User: The target is the copper chaperone CopZ.

Target sequence: MEQKTLQVEGMSCQHCVKAVETSVGELDGVSAVHVNLEAGKVDVSFDADKVSVKDIADAIEDQGYDVAK

Starting antibody Fv: VH: EVQLVQSGAEVKKPGSSVKVSCKASGYTKTNQFMSWVRQAPGQGLEWMGEIHIKFGLTYYAQKFQGRVTITADESTSTAYMELSSLRSEDTAVYYCARLDPGAYFIAYWGQGTLVTVSS VL: NFMLTQPHSVSESPGKTVTISCTRSSGSIGGSYVQWYQQRPGSAPTTVIYRGDERFSGVPDRFSGSIDSSSNSASLTISGLKTEDEADYYCQSSDDESDELVFGGGTKLTVL

Computed backbone of the complex, before any changes:
Amino acid sequence: MEQKTLQVEGMSCQHCVKAVETSVGELDGVSAVHVNLEAGKVDVSFDADKVSVKDIADAIEDQGYDVAK
Amino acid sequence: EVQLVQSGAEVKKPGSSVKVSCKASGYTKTNQFMSWVRQAPGQGLEWMGEIHIKFGLTYYAQKFQGRVTITADESTSTAYMELSSLRSEDTAVYYCARLDPGAYFIAYWGQGTLVTVSS
Amino acid sequence: NFMLTQPHSVSESPGKTVTISCTRSSGSIGGSYVQWYQQRPGSAPTTVIYRGDERFSGVPDRFSGSIDSSSNSASLTISGLKTEDEADYYCQSSDDESDELVFGGGTKLTVL
């Protein structure tokens, strides 16, 4: 099990937070997701055998936000 | 280009319900929140609520809590707004409005649906 | 829980500049982004300004938005007024906690 913090641009509302948490949390292998709206960060706990950081970043970008490299 | 096409005008009696549809077309990789906003004759704009079309997450203005139900069908890119227990003061043009991804502002508006409530 | 107050009407001649104000009753105007919408008679609204000062796609640069913290207000400025600018204009913000959208009462712009 791994943990990663992703830097995310463009999140500005609580409804946005819920959409991101839902999108990432639906990925098979993700066990926890937390959005820190003020810091623009998404903390994720996941099973690297099932899901990649790229999969997580893609789920965030599907909601219209940019994930920094 | 995104287009929002709403169902046609309706005439309703007090105490009944109305269900307005809003179908989105065009390239839609972006934000899937759809808001509903109404405008009574000669009056301003009033937000009613919204739904995330993919995830079904719903949020309602306090004023309409308990009377409004917003639903969506992701497969047809269609949102629905149902307002129950209609009164004459619910006579208005009802707009669907698509929010921009990430910015949480209305980017596109439907053409509007006039709902007239009269006895 | 707050109100956005706009003048009921403003008027100005073609080619001139007009400013429409939008004052927030409680909390800071800067606590949430402010949008502006244009509604011509008989038509649906269209988006003009978002995030306080950004023009939506296709909006002429004679439309501009600004925020003034000292008066707790936002402003829409239209320079080089044209007759097609005659419309109702609404400001909009959101509640910081609930994200409920709050609209101003609207301003009728007459171009004479």

All structures and outcomes here are predicted by computation, not measured in experiments.

What happens with asparagine in place of H:Thr30 and phenylalanine in place of H:Gly102? H: and L: mark the sequentially numbered heavy and light chains; unprefixed residues are CopZ's.

Model: This mutant scores above the starting design and becomes the current lead. In CDR-H3, the glycine's backbone hydrogen bond to Ser12 gives way to phenylalanine packing against Glu9 and Gly10, and neighboring H:Pro101 now meets Gln63. Position H:30, in CDR-H1, has no stable contact before or after. The ring may help by covering surface that glycine cannot, but the replacements arrive together, so neither can take the credit alone.

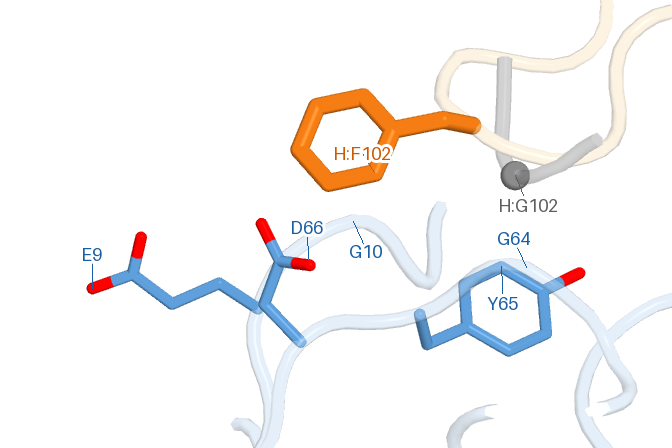
Phenylalanine in place of H:Gly102 near Glu9, Gly10 and Tyr65, with the old residue gray, the new one orange and the target's residues blue. Throughout, dashed lines are the polar contacts of just the one model drawn; the description keeps to bonds found in a majority of the models.

User: Building on that, what about arginine in place of H:Tyr104?

Model: The calculation disfavors it. The CDR-H3 tyrosine lies against Cys13, His15 and Cys16 and hydrogen-bonds to His15. Arginine keeps only Cys13, and H:Pro101 loses Gln63. A flexible, charged chain seems a poor substitute for a flat ring with a polar tip.

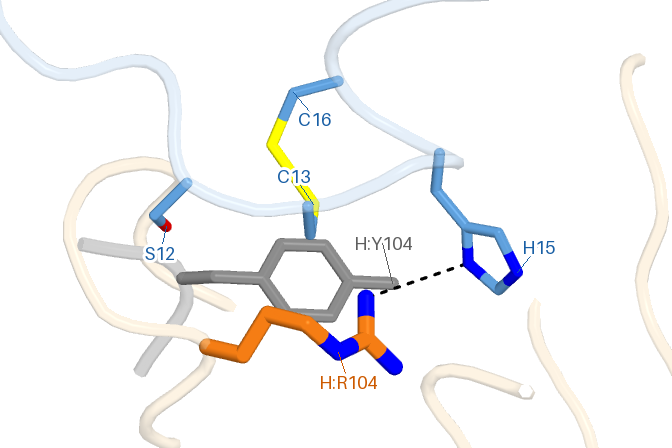
Arginine in place of H:Tyr104, beside Cys13, His15 and Cys16.

User: And leucine in place of H:Phe102, with tyrosine in place of H:Ala103?

Model: The pair scores far below the current lead. Beforehand, the phenylalanine covers Glu9 and Gly10, while the alanine's backbone hydrogen-bonds to that of Gly10. The mutant cannot be placed reliably on CopZ, so its contacts are unknown. Tyrosine might crowd the closely paired backbones, though losing the phenylalanine could also matter.

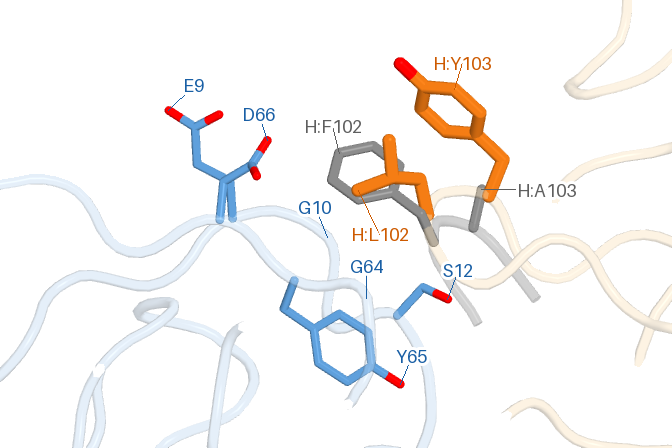
Leucine in place of H:Phe102 and tyrosine in place of H:Ala103, near Glu9, Gly10 and Ser12.

User: How does arginine in place of H:Lys29 fare?

Model: It scores about level with the current lead and is not kept. The CDR-H1 lysine has no lasting contact, whereas arginine forms a salt bridge with Asp62. Meanwhile, H:Pro101 loses Gln63. These changes may cancel, or the charge pair may gain little over each partner's interactions with water.

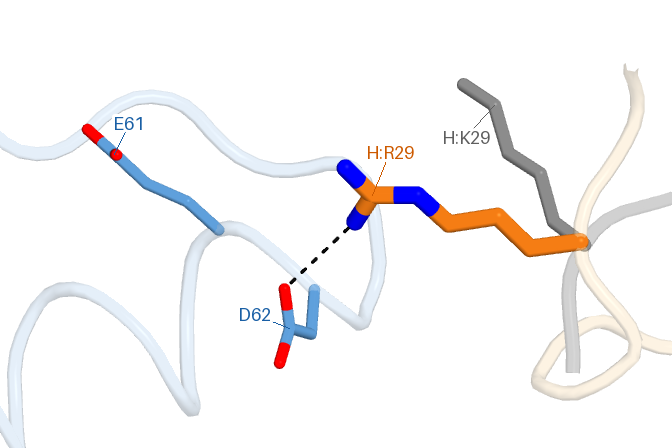
Arginine in place of H:Lys29, with Glu61 and Asp62.

User: What about glutamate in place of H:Asn31 and leucine in place of H:Phe55?

Model: The calculation shows no real preference, so the current lead stays. In CDR-H1, glutamate still touches Asp62 and Gln63 but lacks the asparagine's hydrogen bond to the Asp62 backbone. In CDR-H2, phenylalanine spans Thr22, Ser23, Glu26 and Gln63, while the smaller leucine settles on Ala19 and Thr22. This helix face apparently accepts another hydrophobic shape, at least in this pairing.

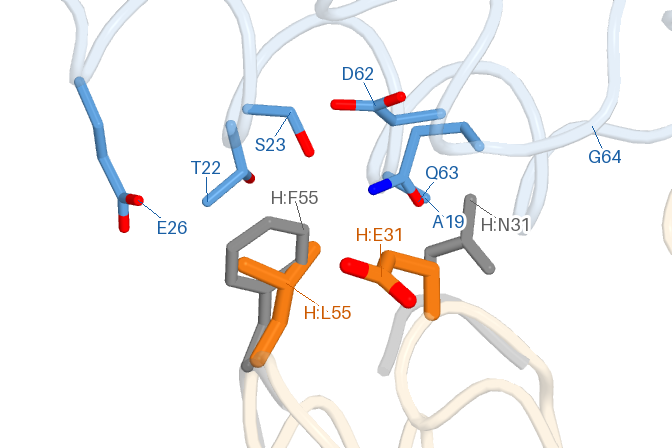
Leucine in place of H:Phe55 and glutamate in place of H:Asn31, near Ala19, Thr22, Asp62 and Gln63.

User: And glutamate in place of H:Asn31 alone?

Model: Again the score hardly moves, and the replacement is dropped. This time glutamate makes no persistent contact, giving up both the hydrogen bond and the packing against Asp62 and Gln63. That suggests the asparagine's contacts contribute little overall.

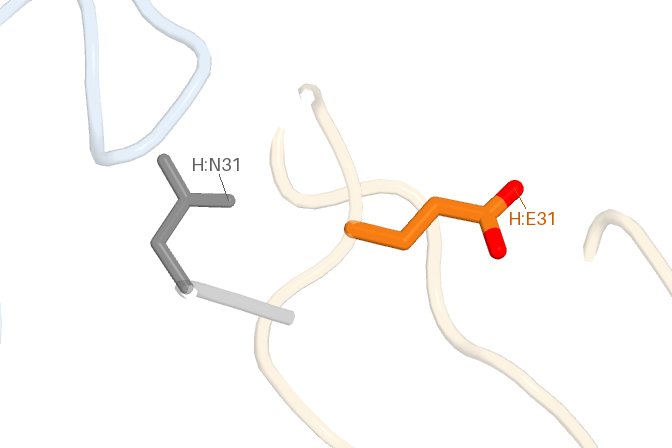
Glutamate in place of H:Asn31, with the earlier binder overlaid on the new pose and no target residue near enough to draw.

User: What comes of asparagine in place of both H:Tyr59 and L:Asp99?

Model: This mutant is strongly disfavored by the calculation. In the current lead, the CDR-H2 tyrosine rests against His15, and the CDR-L3 aspartate touches Cys13 and His15 while hydrogen-bonding to the backbone of Gln14 and His15. The mutant has no trustworthy predicted arrangement. A negative charge generally suits the exposed backbone amides at the start of a helix, so neutralizing it could be costly, as could removing the ring beside His15.

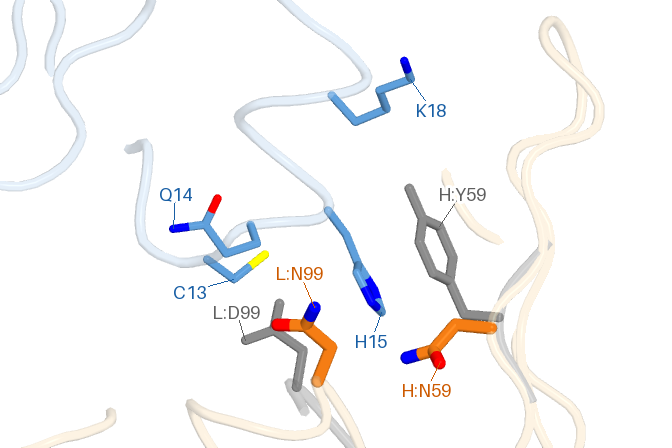
Asparagine in place of L:Asp99 and H:Tyr59, overlaid on the earlier design's pose near Cys13, Gln14, His15 and Lys18.

User: How about asparagine in place of H:Glu50 and glycine in place of H:Ala103?

Model: Together they score far below the current lead. The CDR-H2 glutamate hydrogen-bonds to His15, and the alanine pairs with Gly10 through its backbone. Where the mutant sits is uncertain. The shorter, neutral asparagine may fail to hold His15, and glycine may loosen CDR-H3, but the effects cannot be separated.

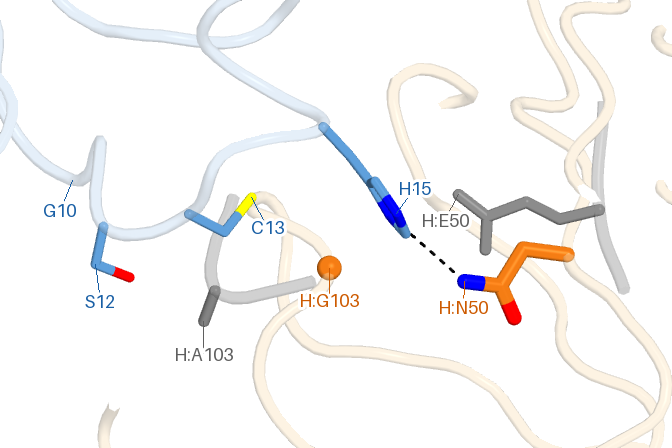
Asparagine in place of H:Glu50 and glycine in place of H:Ala103, with Gly10, Ser12, Cys13 and His15.

User: What does tyrosine in place of H:Phe33 do?

Model: The calculation disfavors it heavily. This CDR-H1 phenylalanine sits against His15 and Ala19, and with tyrosine no dependable complex emerges. Since the only addition is a hydroxyl, the site probably lacks either room or a hydrogen-bonding partner for it.

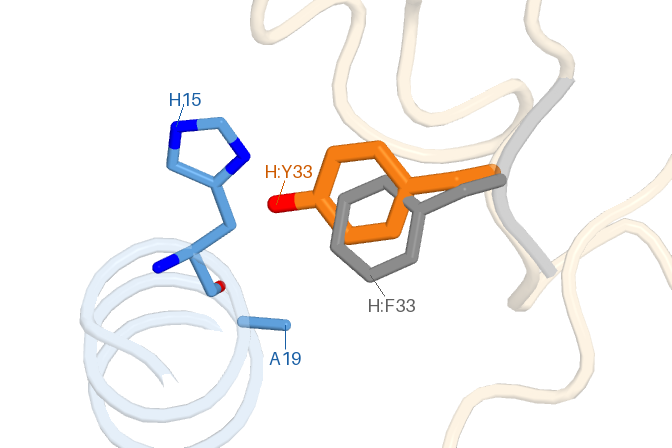
Tyrosine in place of H:Phe33, superimposed on the earlier design's pose beside His15 and Ala19.

User: And phenylalanine in place of H:Tyr104?

Model: It scores below the current lead. The ring that meets Cys13, His15 and Cys16 remains, but the hydroxyl goes, and the mutant's placement is too uncertain to read contacts from. Taken with the arginine result, this suggests that the tyrosine's hydrogen bond to His15 matters.

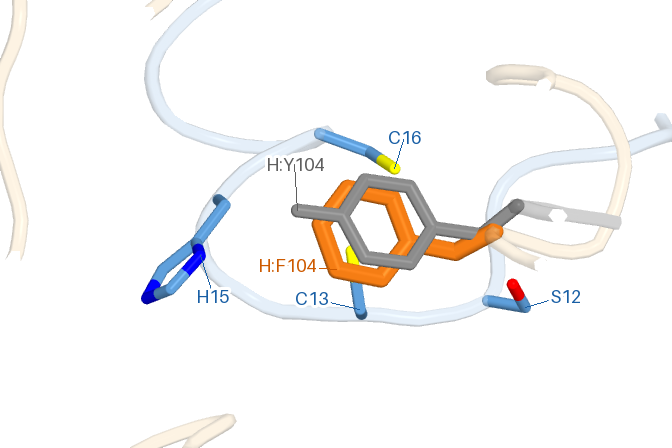
Phenylalanine in place of H:Tyr104, near Cys13, His15 and Cys16.

User: What about methionine in place of H:Asn31?

Model: This replacement is favored by the calculation and joins the current lead. The asparagine's hydrogen bond to the Asp62 backbone and its packing with Asp62 and Gln63 disappear, and methionine finds no stable partner on CopZ. Glutamate sheds the same contacts without benefit, so the contacts do not explain the gain.

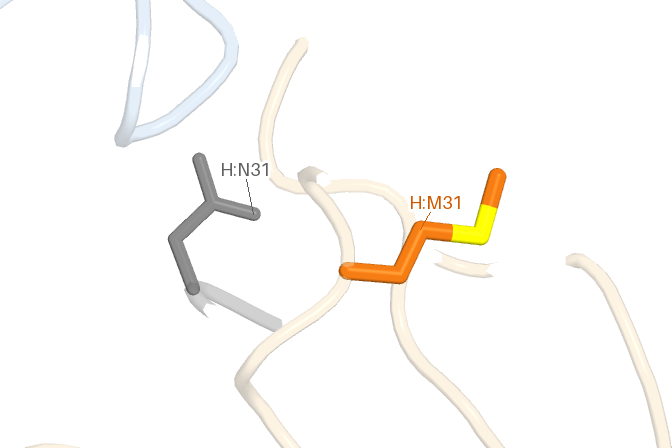
Methionine in place of H:Asn31, with the earlier binder overlaid on the new pose and no target residue within drawing range.

User: With that methionine present, how does arginine in place of H:Tyr104 do?

Model: Once more it scores below the current lead. Arginine retains Cys13 but lets go of His15 and Cys16. The loss also spreads along CDR-H3: H:Pro101 leaves Gly64, H:Phe102 leaves Asp66, and H:Ala103 loses its backbone bond to Gly10. The tyrosine may therefore help position the whole loop.

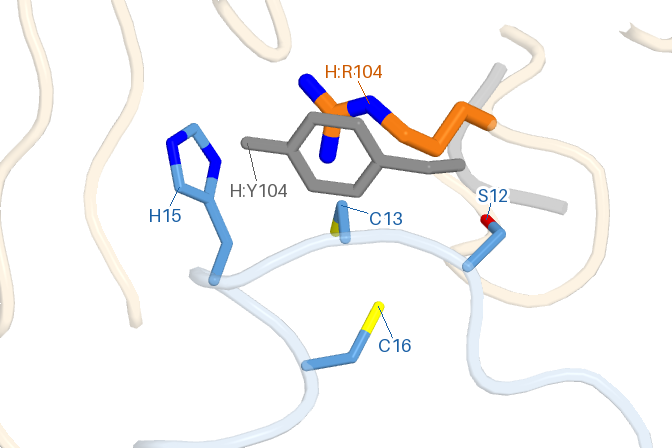
Arginine in place of H:Tyr104, shown with Ser12, Cys13, His15 and Cys16.

User: What if serine in place of H:Pro101 accompanies arginine in place of H:Tyr104?

Model: That combination is disfavored too. Proline touches Gln63, Gly64 and Tyr65, whereas serine reaches only Tyr65, and arginine again holds only Cys13. Also gone are the contacts of H:Phe102 with Asp66, H:Ala103 with Gly10 and L:Tyr33 with Ser12. Any flexibility serine adds does not appear to compensate for the missing tyrosine.

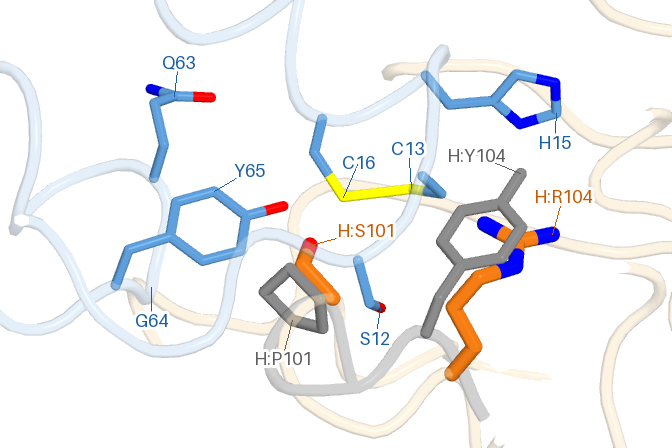
Serine in place of H:Pro101 and arginine in place of H:Tyr104, near Cys13, His15, Gln63 and Tyr65.

User: How about serine in place of H:Ala103 and leucine in place of L:Ser94?

Model: This mutant scores far above the current lead, and both replacements carry forward. H:Ser103 keeps the backbone pairing with Gly10 and adds a backbone hydrogen bond to Ser12. In CDR-L3, leucine reaches Cys13, where the old serine has no consistent contact, although L:Tyr33 parts from Ser12. Leucine plausibly fills a gap beside the fairly nonpolar cysteine, while serine is small enough to keep the backbones close. Their separate contributions are unknown.

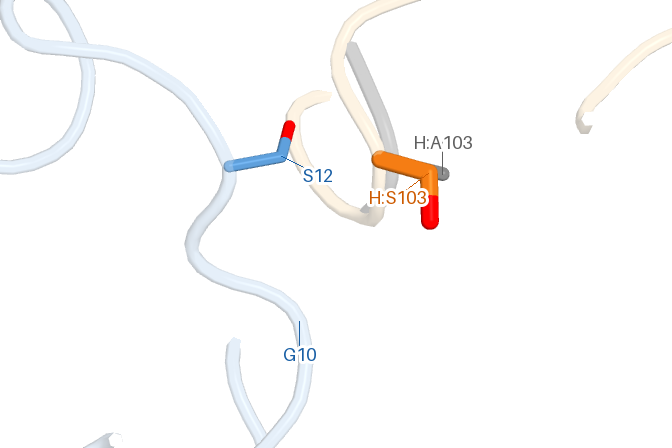
Serine in place of H:Ala103, beside Gly10 and Ser12.

User: What happens with isoleucine in place of H:Phe55 and leucine in place of H:Tyr59?

Model: They are disfavored by a wide margin. Isoleucine touches Ala19 and Thr22, abandoning the phenylalanine's reach to Ser23, Glu26 and Gln63. Leucine still meets His15, and L:Asp99 even regains its contact with Cys13 and its hydrogen bonds to the Gln14 and His15 backbone. Since leucine at H:55 is tolerated in an earlier pairing, the cost may come from isoleucine's branching near the backbone or from losing the ring at H:59.

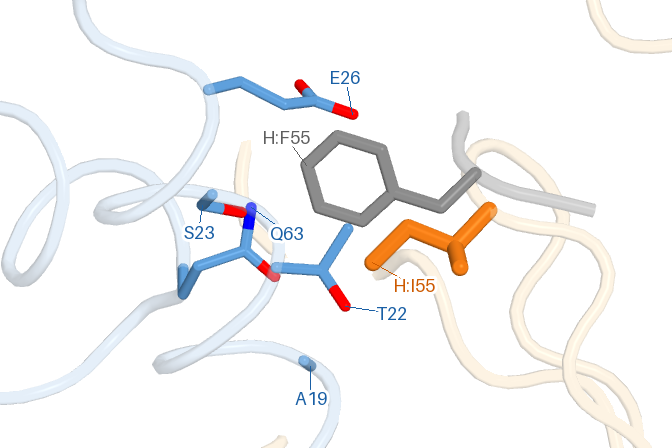
Isoleucine in place of H:Phe55, with Ala19, Thr22, Ser23, Glu26 and Gln63.

User: And valine in place of H:Pro101?

Model: Valine scores far below the current lead. It keeps the proline's contact with Tyr65 and adds Gly64, while H:Gln32 gains a hydrogen bond to the Asp62 backbone. However, H:Phe102 loses Asp66 and H:Ser103 loses its pairing with Gly10. Proline's rigid ring probably shapes CDR-H3 in a way that outweighs the added contacts.

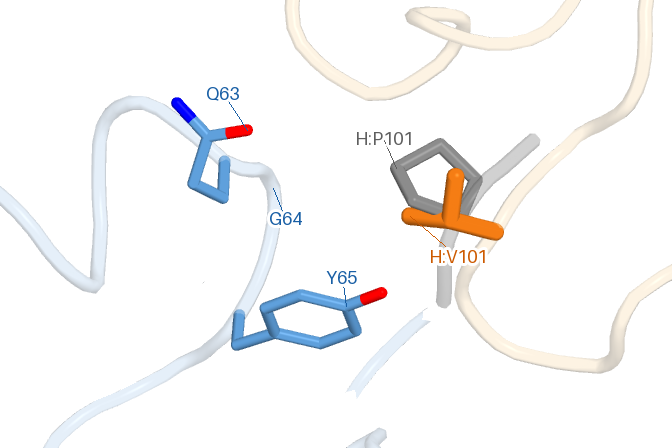
Valine in place of H:Pro101, near Gln63, Gly64 and Tyr65.

User: What about lysine in place of H:Tyr59 and asparagine in place of L:Tyr33?

Model: The calculation strongly disfavors this mutant. H:Tyr59 lies against His15, while L:Tyr33, in CDR-L1, has no regular contact in the current lead. No convincing placement is found after the replacements. Every mutant lacking the H:59 ring fares much worse, which hints that it matters, but each carries a second replacement.

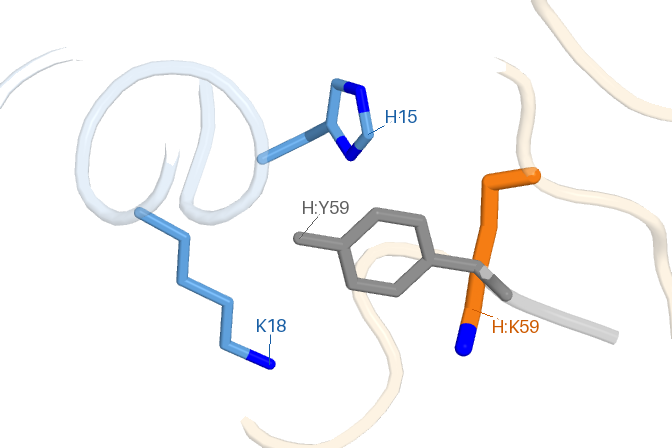
Lysine in place of H:Tyr59, beside His15 and Lys18.

User: Which design comes out best overall?

Model: It is the one carrying H:Asn30, H:Met31, H:Phe102, H:Ser103 and L:Leu94. It scores far above the start, with a confidently predicted interface in which H:Asn30 now touches Gly64.

Final sequence: VH: EVQLVQSGAEVKKPGSSVKVSCKASGYTKNMQFMSWVRQAPGQGLEWMGEIHIKFGLTYYAQKFQGRVTITADESTSTAYMELSSLRSEDTAVYYCARLDPFSYFIAYWGQGTLVTVSS VL: NFMLTQPHSVSESPGKTVTISCTRSSGSIGGSYVQWYQQRPGSAPTTVIYRGDERFSGVPDRFSGSIDSSSNSASLTISGLKTEDEADYYCQSLDDESDELVFGGGTKLTVL

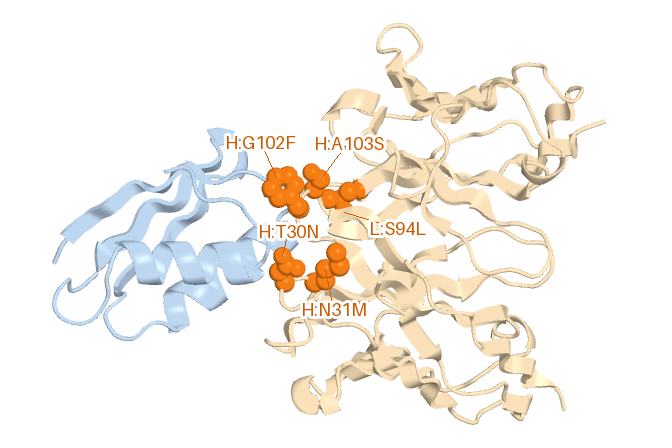
The final complex, with CopZ pale blue, the antibody pale orange and side chains that differ from the start as orange spheres.

User: What does CopZ want from a binder?

Model: The predictions favor surrounding His15 with rings and well-placed polar groups: phenylalanine at H:33, tyrosine at H:104 and, judging only from paired replacements, tyrosine at H:59 and acidic side chains at H:50 and L:99.

Along the target's loops, they favor a rigid proline at H:101, phenylalanine at H:102 against Glu9, Gly10 and Asp66, and a small residue at H:103 whose backbone can pair with Gly10. Serine there does especially well together with leucine at L:94 against Cys13. On the helix around Thr22, phenylalanine at H:55 is retained, though leucine appears tolerable.

The predictions argue against adding a hydroxyl at H:33, putting phenylalanine or arginine at H:104, or using valine at H:101, and more tentatively against glycine or tyrosine at H:103. Extra contacts alone, such as a salt bridge to Asp62, do not ensure stronger predicted binding.